The target is the DRBM domain of Streptococcus thermophilus ribonuclease 3: DYKTALQERLQVNGKVDITYTVIDESGPAHAKEFTMQVAVDGKELSTGFGKSKKLAEQAAAKSALEQLGN

The starting antibody Fv, numbered sequentially along each chain: VH: QVQLVQSGAEVKKPGASVKVSCKASGYTFTRHYIHWVRQAPGQGLEWMGTILASNGGANYAQKFQGRVSMTRDTSTSTVYMELSSLRYEDTAVYYCARNPTILSGEGYAISLNAFAYWGQGTLVTVSS VL: QSVLTQPASVSGSPGQSITISCTGTSSDIGLLGSVSWYQQHPGKAPKLMIYEVSKRPSGVSSRFSGSKSGNTASLTISGLQAEDEADYYCFSLGGGGERVFGGGTKLTVL

Predicted structure:
Amino acid sequence: DYKTALQERLQVNGKVDITYTVIDESGPAHAKEFTMQVAVDGKELSTGFGKSKKLAEQAAAKSALEQLGN
Amino acid sequence: QVQLVQSGAEVKKPGASVKVSCKASGYTFTRHYIHWVRQAPGQGLEWMGTILASNGGANYAQKFQGRVSMTRDTSTSTVYMELSSLRYEDTAVYYCARNPTILSGEGYAISLNAFAYWGQGTLVTVSS
Amino acid sequence: QSVLTQPASVSGSPGQSITISCTGTSSDIGLLGSVSWYQQHPGKAPKLMIYEVSKRPSGVSSRFSGSKSGNTASLTISGLQAEDEADYYCFSLGGGGERVFGGGTKLTVL
């Protein structure tokens, strides 16, 4: 679970505020695509896209994890 | 395959506005952000803001808040950046740029912190 | 208000390795860590060389590598070649939530 992994990674260095925000929804009701943005302490890191909010959140969290260093 | 093609050079007087276009092709326009970055002669790169093509939501660098407007036309896959109340220091090459895409299972993501594809640049000269 | 500090210039001889630093603070590079690097030849648009600290886009030579330690990101160019002579910029999310480029580094190949 990328959301959990992101939280664990960031909180090693102290408490941080991780927020996920729906910034767009498009398409017909049976084929909606969601756009979710993840921010850390108000700083926008990445945007994820998926056919459910959960999938979009996981995509955003995965991208944020990868940006934190390899 | 991804291409960003910008409008031609402009000469403007102080106090005027300029509107630069950036036509996108080779990808699904509505699924990505377009960023604007400028560079004054002999100077470094400066991020101005970004727009999400699907809904037109834009975020601007604080320095440009109140003077910059970013819009898009999904029917032509084109983004516009308009800078108003021009000053001599606004003389610069203006670039549009798009983030890389990161695939994630049944979804995908973009990083707001990288610019993989760039337009050719548009020189805007502000002179009297 | 965020500033990413790069040396104004670096130089090296063909075949050598050189490193360009990009130093921020614990509230930007040190916290979030996402850094990208751009090469710019005169009159040309910037080209993405490294993103997400150490990832190379397709088509970028393996001579280019990126790393980060604490508040400093580094771009390393091994096997230096004449065409590497260019300006190099780092980019990151700043401490105030602003996206910011470093001031740029002119690389001269002697």

All structures and effects on binding described here are computed, and none has been measured.

## Mutant 1: CDR-H1 and CDR-H3

Heavy Y33M/I110F is predicted to be deleterious. It trades an aromatic ring for a flexible chain in one loop and adds a ring in another. Neither the starting design nor the mutant settles into a reliable pose, so no particular contact can be blamed.

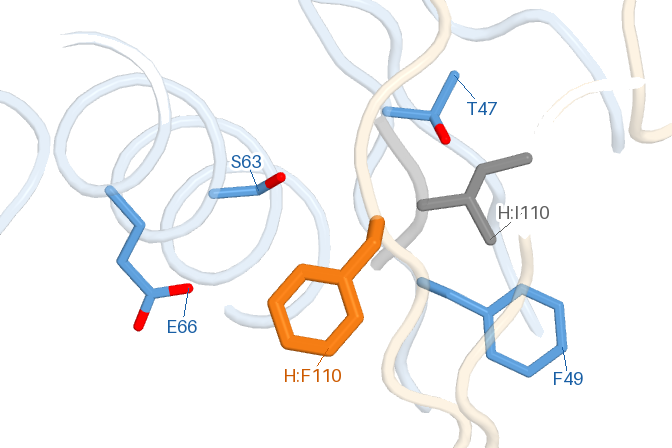
Heavy I110F near target T47, F49, S63 and E66, with the old side chain gray, the new one orange and target residues blue. Dashes in these pictures mark polar contacts in a single prediction; the discussion ignores those that don't recur across predictions.

## Mutant 2: CDR-H3 and CDR-L1

Heavy A109L/light S34N has lower predicted affinity than the starting design, which remains the current lead. Both side chains grow, one nonpolar and one polar, but the binding mode stays too uncertain to show why this hurts.

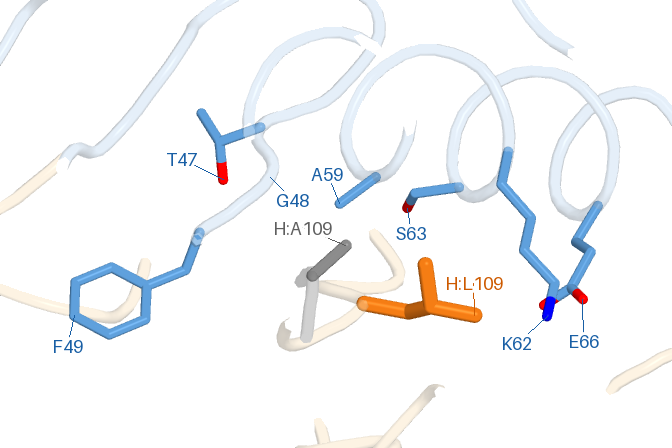
Heavy A109L with target T47, G48, F49 and S63.

## Mutant 3: CDR-H2 and CDR-L1

Heavy N59Y/light L31N is predicted to be neutral and is not kept. Adding an aromatic surface to one chain while making the other more polar leaves the placement unresolved.

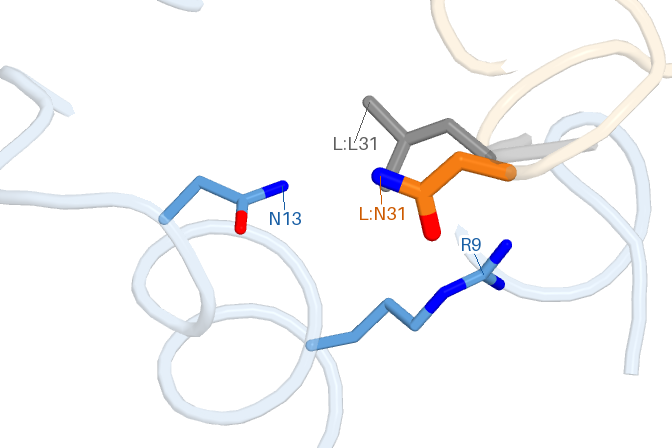
Light L31N near target R9 and N13, with the old binder overlaid on the new pose.

## Mutant 4: CDR-H3 and CDR-L1

Heavy N113G/light G33S ranks about level with the current lead, which stays in place. Heavy G113 has no lasting partner and light S33 only grazes target Q67, offering little to anchor either loop.

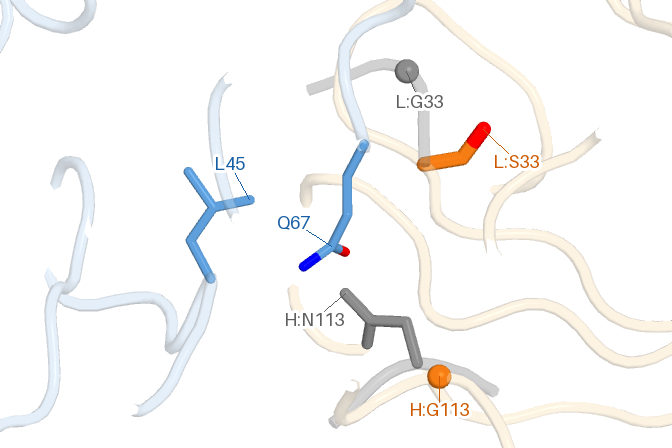
Light G33S and heavy N113G with target L45 and Q67.

## Mutant 5: CDR-H3 and CDR-L3

With heavy A109L/light L93H, predicted binding is weaker, and again no dependable pose emerges. Leucine at heavy 109 has now fared poorly with different partners. The position may prefer a small residue, although the accompanying mutations could be responsible.

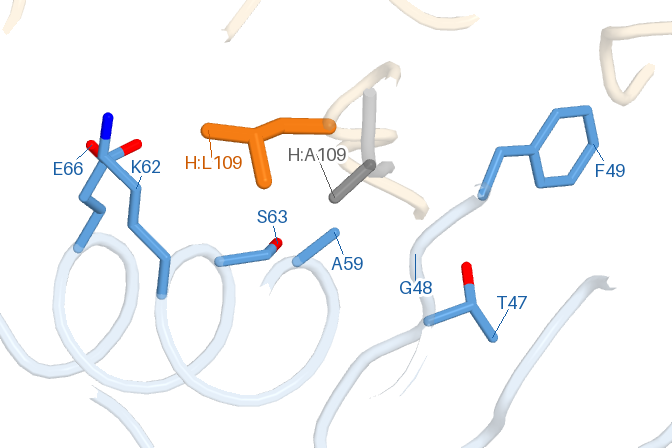
Heavy A109L beside target T47, G48, F49 and A59.

## Mutant 6: CDR-H3

Heavy S104L/A109G leaves predicted affinity essentially unchanged and is set aside. A larger hydrophobic side chain at 104, combined with extra backbone freedom at 109, does not define a binding mode.

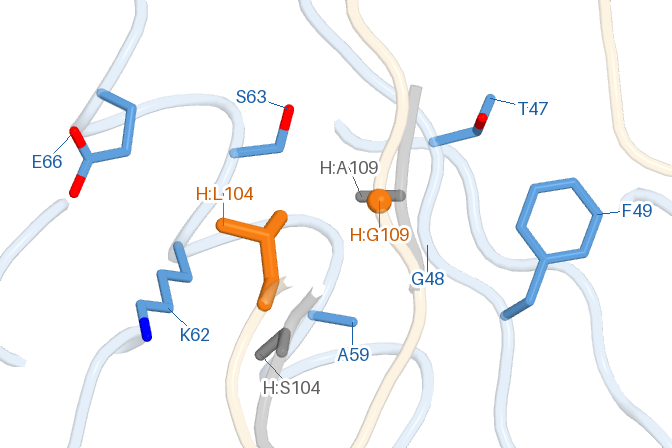
Heavy S104L and A109G with target F49, A59, K62 and S63.

## Mutant 7: CDR-H3 and CDR-L1

Heavy S104G/light S34R ranks lower than the current lead. One serine loses its side chain and the other becomes long and positively charged. With the pose still uncertain, contacts offer no explanation.

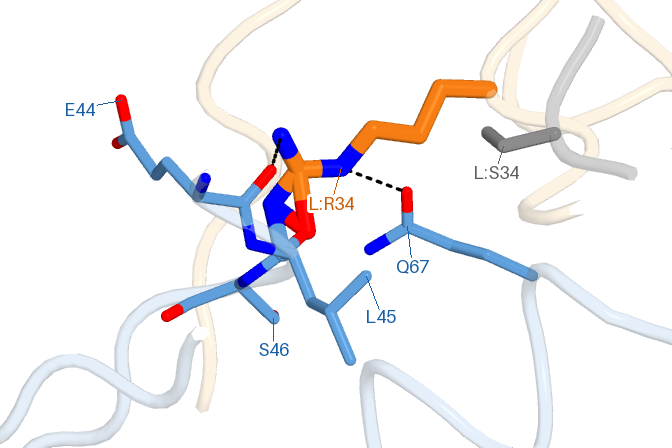
Light S34R near target E44, L45, S46 and Q67.

## Mutant 8: CDR-H3

Heavy S104F/G107M is predicted to be strongly beneficial and becomes the current lead. A well-defined pose appears, with heavy F104 lying against A59 and K62 of a target helix, and heavy M107 against L55 and A59.

Alanine leaves room on a helix surface for a large neighbor, while leucine and the hydrocarbon stem of lysine provide nonpolar contact. A ring and a flexible thioether chain can cover such a patch as serine and glycine cannot, which probably anchors the loop. Leucine at 104 gave no gain in mutant 6, but its partner differed, so the credit here belongs to the pair.

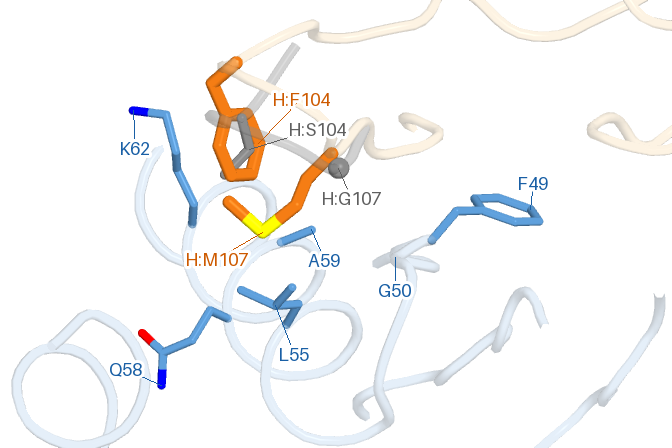
Heavy S104F and G107M with target L55, Q58, A59 and K62.

## Mutant 9: CDR-H2 and CDR-H3

Predicted affinity is far lower for heavy L52V/L112F. In the current lead, heavy L52 rests on target I23 and heavy L112 on L45 and S46, all strand residues. The mutant loses its defined pose altogether. Valine may be too short to reach, or phenylalanine too bulky to fit, and either would suggest that shape matters here as well as hydrophobicity.

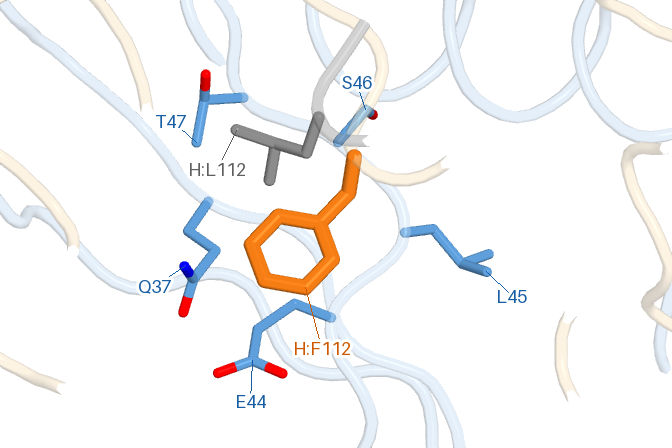
Heavy L112F with target Q37, E44, L45, S46 and T47.

## Mutant 10: CDR-H3 and CDR-L3

Heavy L103K/light G97S ranks far higher, and both mutations are carried forward. Heavy 103 has no persistent target contact as either leucine or lysine. Light 97, previously out of contact, now brushes target G42 and E44.

Elsewhere, heavy N113 gives up a hydrogen bond to target Q67 for one to the E44 backbone, light L31 meets N13, and heavy Y33 leaves T47. The gain may come from this reseating, or from lysine suiting an exposed position better than leucine. The slight direct contact hardly explains its size.

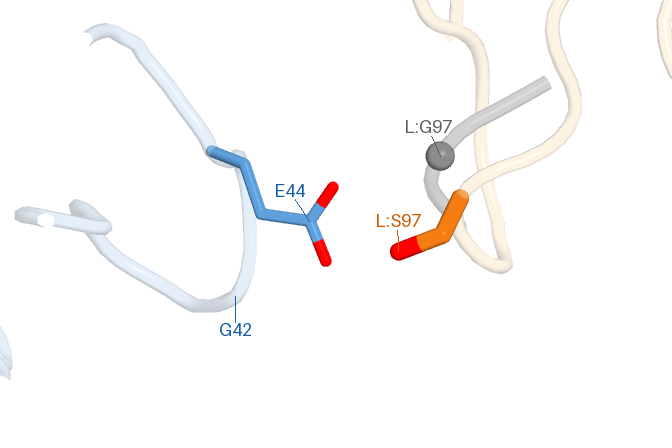
Light G97S beside target G42 and E44.

## Mutant 11: CDR-H2 and CDR-L1

Heavy N55D/light S27Y is predicted to be deleterious. Heavy N55 lies against target D24 and hydrogen bonds to both it and the I23 backbone. Aspartate loses these contacts, plausibly because it lacks the amide donor and brings a negative charge toward D24. Neighboring heavy S54 also loses its bond to D24.

Light 27 keeps its hydrogen bond to target K43, which uses the binder's backbone and so needs no particular side chain. Heavy Y33 gains a bond to Q37, heavy L52 closes on I23, and heavy F104 shifts from A59 to S63, without rescuing the mutant.

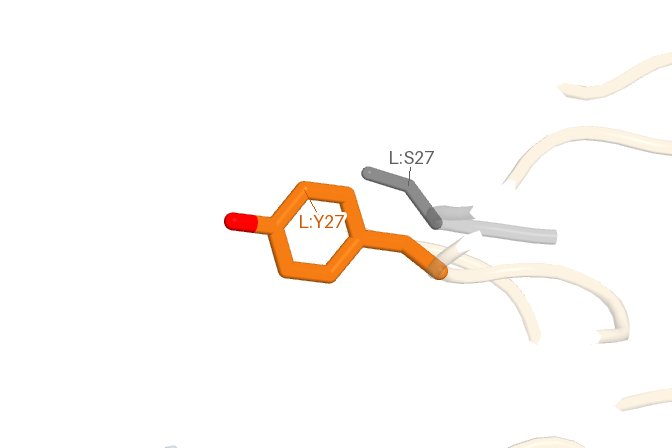
Light S27Y, with the old binder overlaid on the new pose and no target residue close enough to draw.

## Mutant 12: CDR-L1 and CDR-L2

Predicted binding is weaker with light L32R/E52N. Light L32 sits against target V40 and K43, whereas arginine contacts L10 and forms a salt bridge with D41. Light N52 retains the glutamate's contact with Q67 and adds E66, but light S34 loses its hydrogen bond to Q67. An exposed salt bridge competes with water and may be poor compensation for the lost nonpolar fit and hydrogen bond.

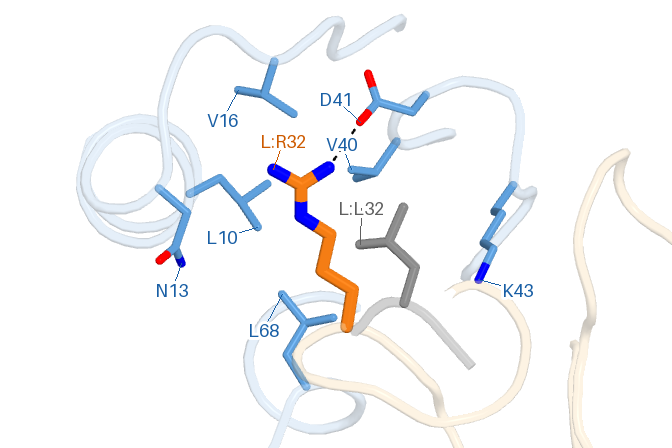
Light L32R with target L10, V40, D41 and K43.

## Mutant 13: CDR-H2 and CDR-L3

Heavy L52W/light L93E ranks far below the current lead. Locally, both residues look productive. Heavy W52 contacts target I23 and T35 and hydrogen bonds to the I23 backbone, where leucine only skimmed I23 and D24. Light E93 keeps the backbone bond to K43 and adds a salt bridge with it, though it loses the leucine's contact with E44.

The cost seems to lie elsewhere. Heavy L112 loses its backbone pairing with target L45, and heavy N113 and N55 lose their bonds to the E44 and I23 backbones. The bulky ring or the new charge may displace the binder from the strand edge.

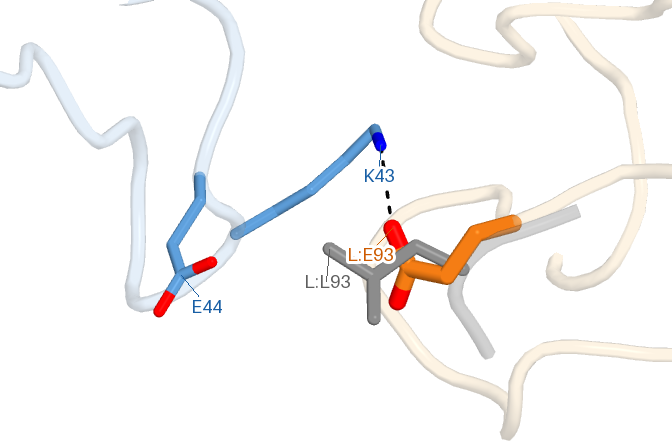
Light L93E with target K43 and E44.

## Mutant 14: CDR-H3 and CDR-L3

Heavy Y108F/light S97G has lower predicted affinity. Heavy F108 preserves the tyrosine's packing and backbone hydrogen bond with target F49, while light 97, back to glycine, loses its slight contact with G42 and E44. This hints that the serine helps, perhaps by steadying its loop, although removal of the tyrosine hydroxyl could also matter.

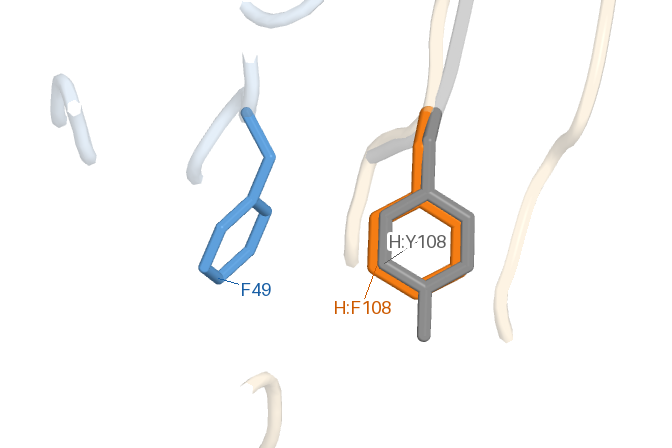
Heavy Y108F beside target F49.

## Mutant 15: CDR-L1 and CDR-L2

Light L31S/K55H is predicted to be strongly deleterious. Light L31 leans on target N13, but serine merely grazes L68. Light K55 forms a salt bridge with E66, which the shorter, mostly uncharged histidine does not replace. Losing contacts with both target helices at once probably accounts for the drop, in unknown proportions.

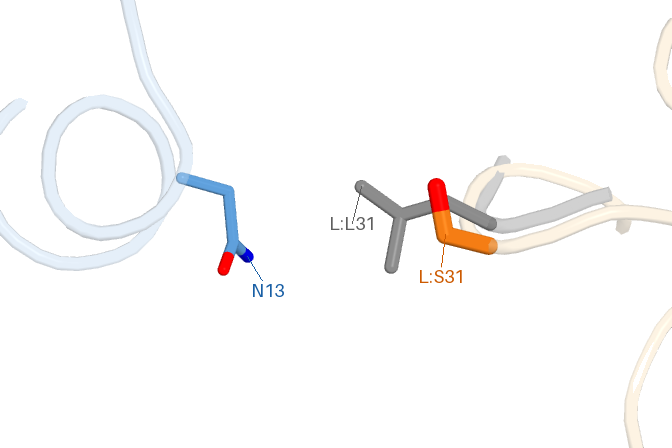
Light L31S near target N13.

## Mutant 16: CDR-H1 and CDR-H3

Heavy H32F/I102V is predicted to be beneficial and becomes the current lead. Heavy 32 has no stable target contact before or after, and the shorter V102 eases away from target S63. Heavy F104 moves from A59 onto S63, heavy Y33 bonds to Q37, and heavy L52 settles on I23. Heavy S54 and N55 lose their bonds to D24 and the I23 backbone, respectively.

Much the same shifts accompanied the decline in mutant 11, so they do not explain the gain. Better packing within the binder's own loops is one possibility.

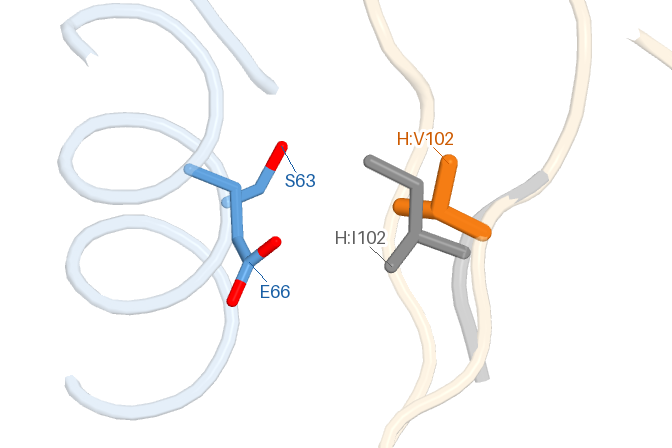
Heavy I102V with target S63 and E66.

## What the predictions favor

Mutant 16 is the best design overall and ranks far above the start. It carries heavy H32F/I102V/L103K/S104F/G107M and light G97S: VH: QVQLVQSGAEVKKPGASVKVSCKASGYTFTRFYIHWVRQAPGQGLEWMGTILASNGGANYAQKFQGRVSMTRDTSTSTVYMELSSLRYEDTAVYYCARNPTVKFGEMYAISLNAFAYWGQGTLVTVSS VL: QSVLTQPASVSGSPGQSITISCTGTSSDIGLLGSVSWYQQHPGKAPKLMIYEVSKRPSGVSSRFSGSKSGNTASLTISGLQAEDEADYYCFSLGGGSERVFGGGTKLTVL

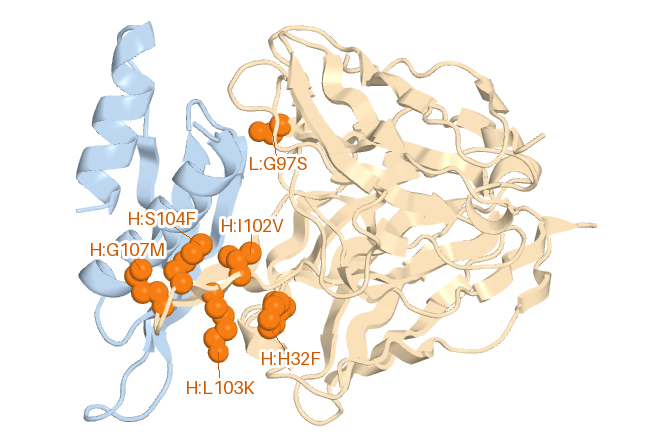
The final complex, with the target pale blue, the binder pale orange and the changed side chains as orange spheres.

The predictions favor a CDR-H3 that engages both a strand and a helix. Heavy Y108, I110 and L112 pair backbone to backbone with target F49, T47 and L45, while their side chains cover F49 and the surface around L45. Heavy N113 adds a bond to the E44 backbone. The helix appears to want large hydrophobic residues, with heavy F104 on K62, S63 and E66, and heavy M107 on Q58, A59, K62 and nearby Y2.

Around this core, leucines fit at heavy 52 against I23, light 32 against V40 and K43, and light 93 against K43 and E44. Hydroxyl-bearing residues supply hydrogen bonds: heavy Y33 to Q37, light S34 to Q67 and light S97 to the G42 backbone. Positive charges meet the target's glutamates, with heavy R31 at E33, light K55 at E66 and light R99 at E44.

Because the mutations come in pairs, the cautions are inferences. The predictions argue against resizing the leucines at heavy 52 and 112, placing an acid beside target D24, and giving up light L31 and K55. They also discourage trading fitted leucines for new salt bridges, especially when backbone pairing along the strand is lost.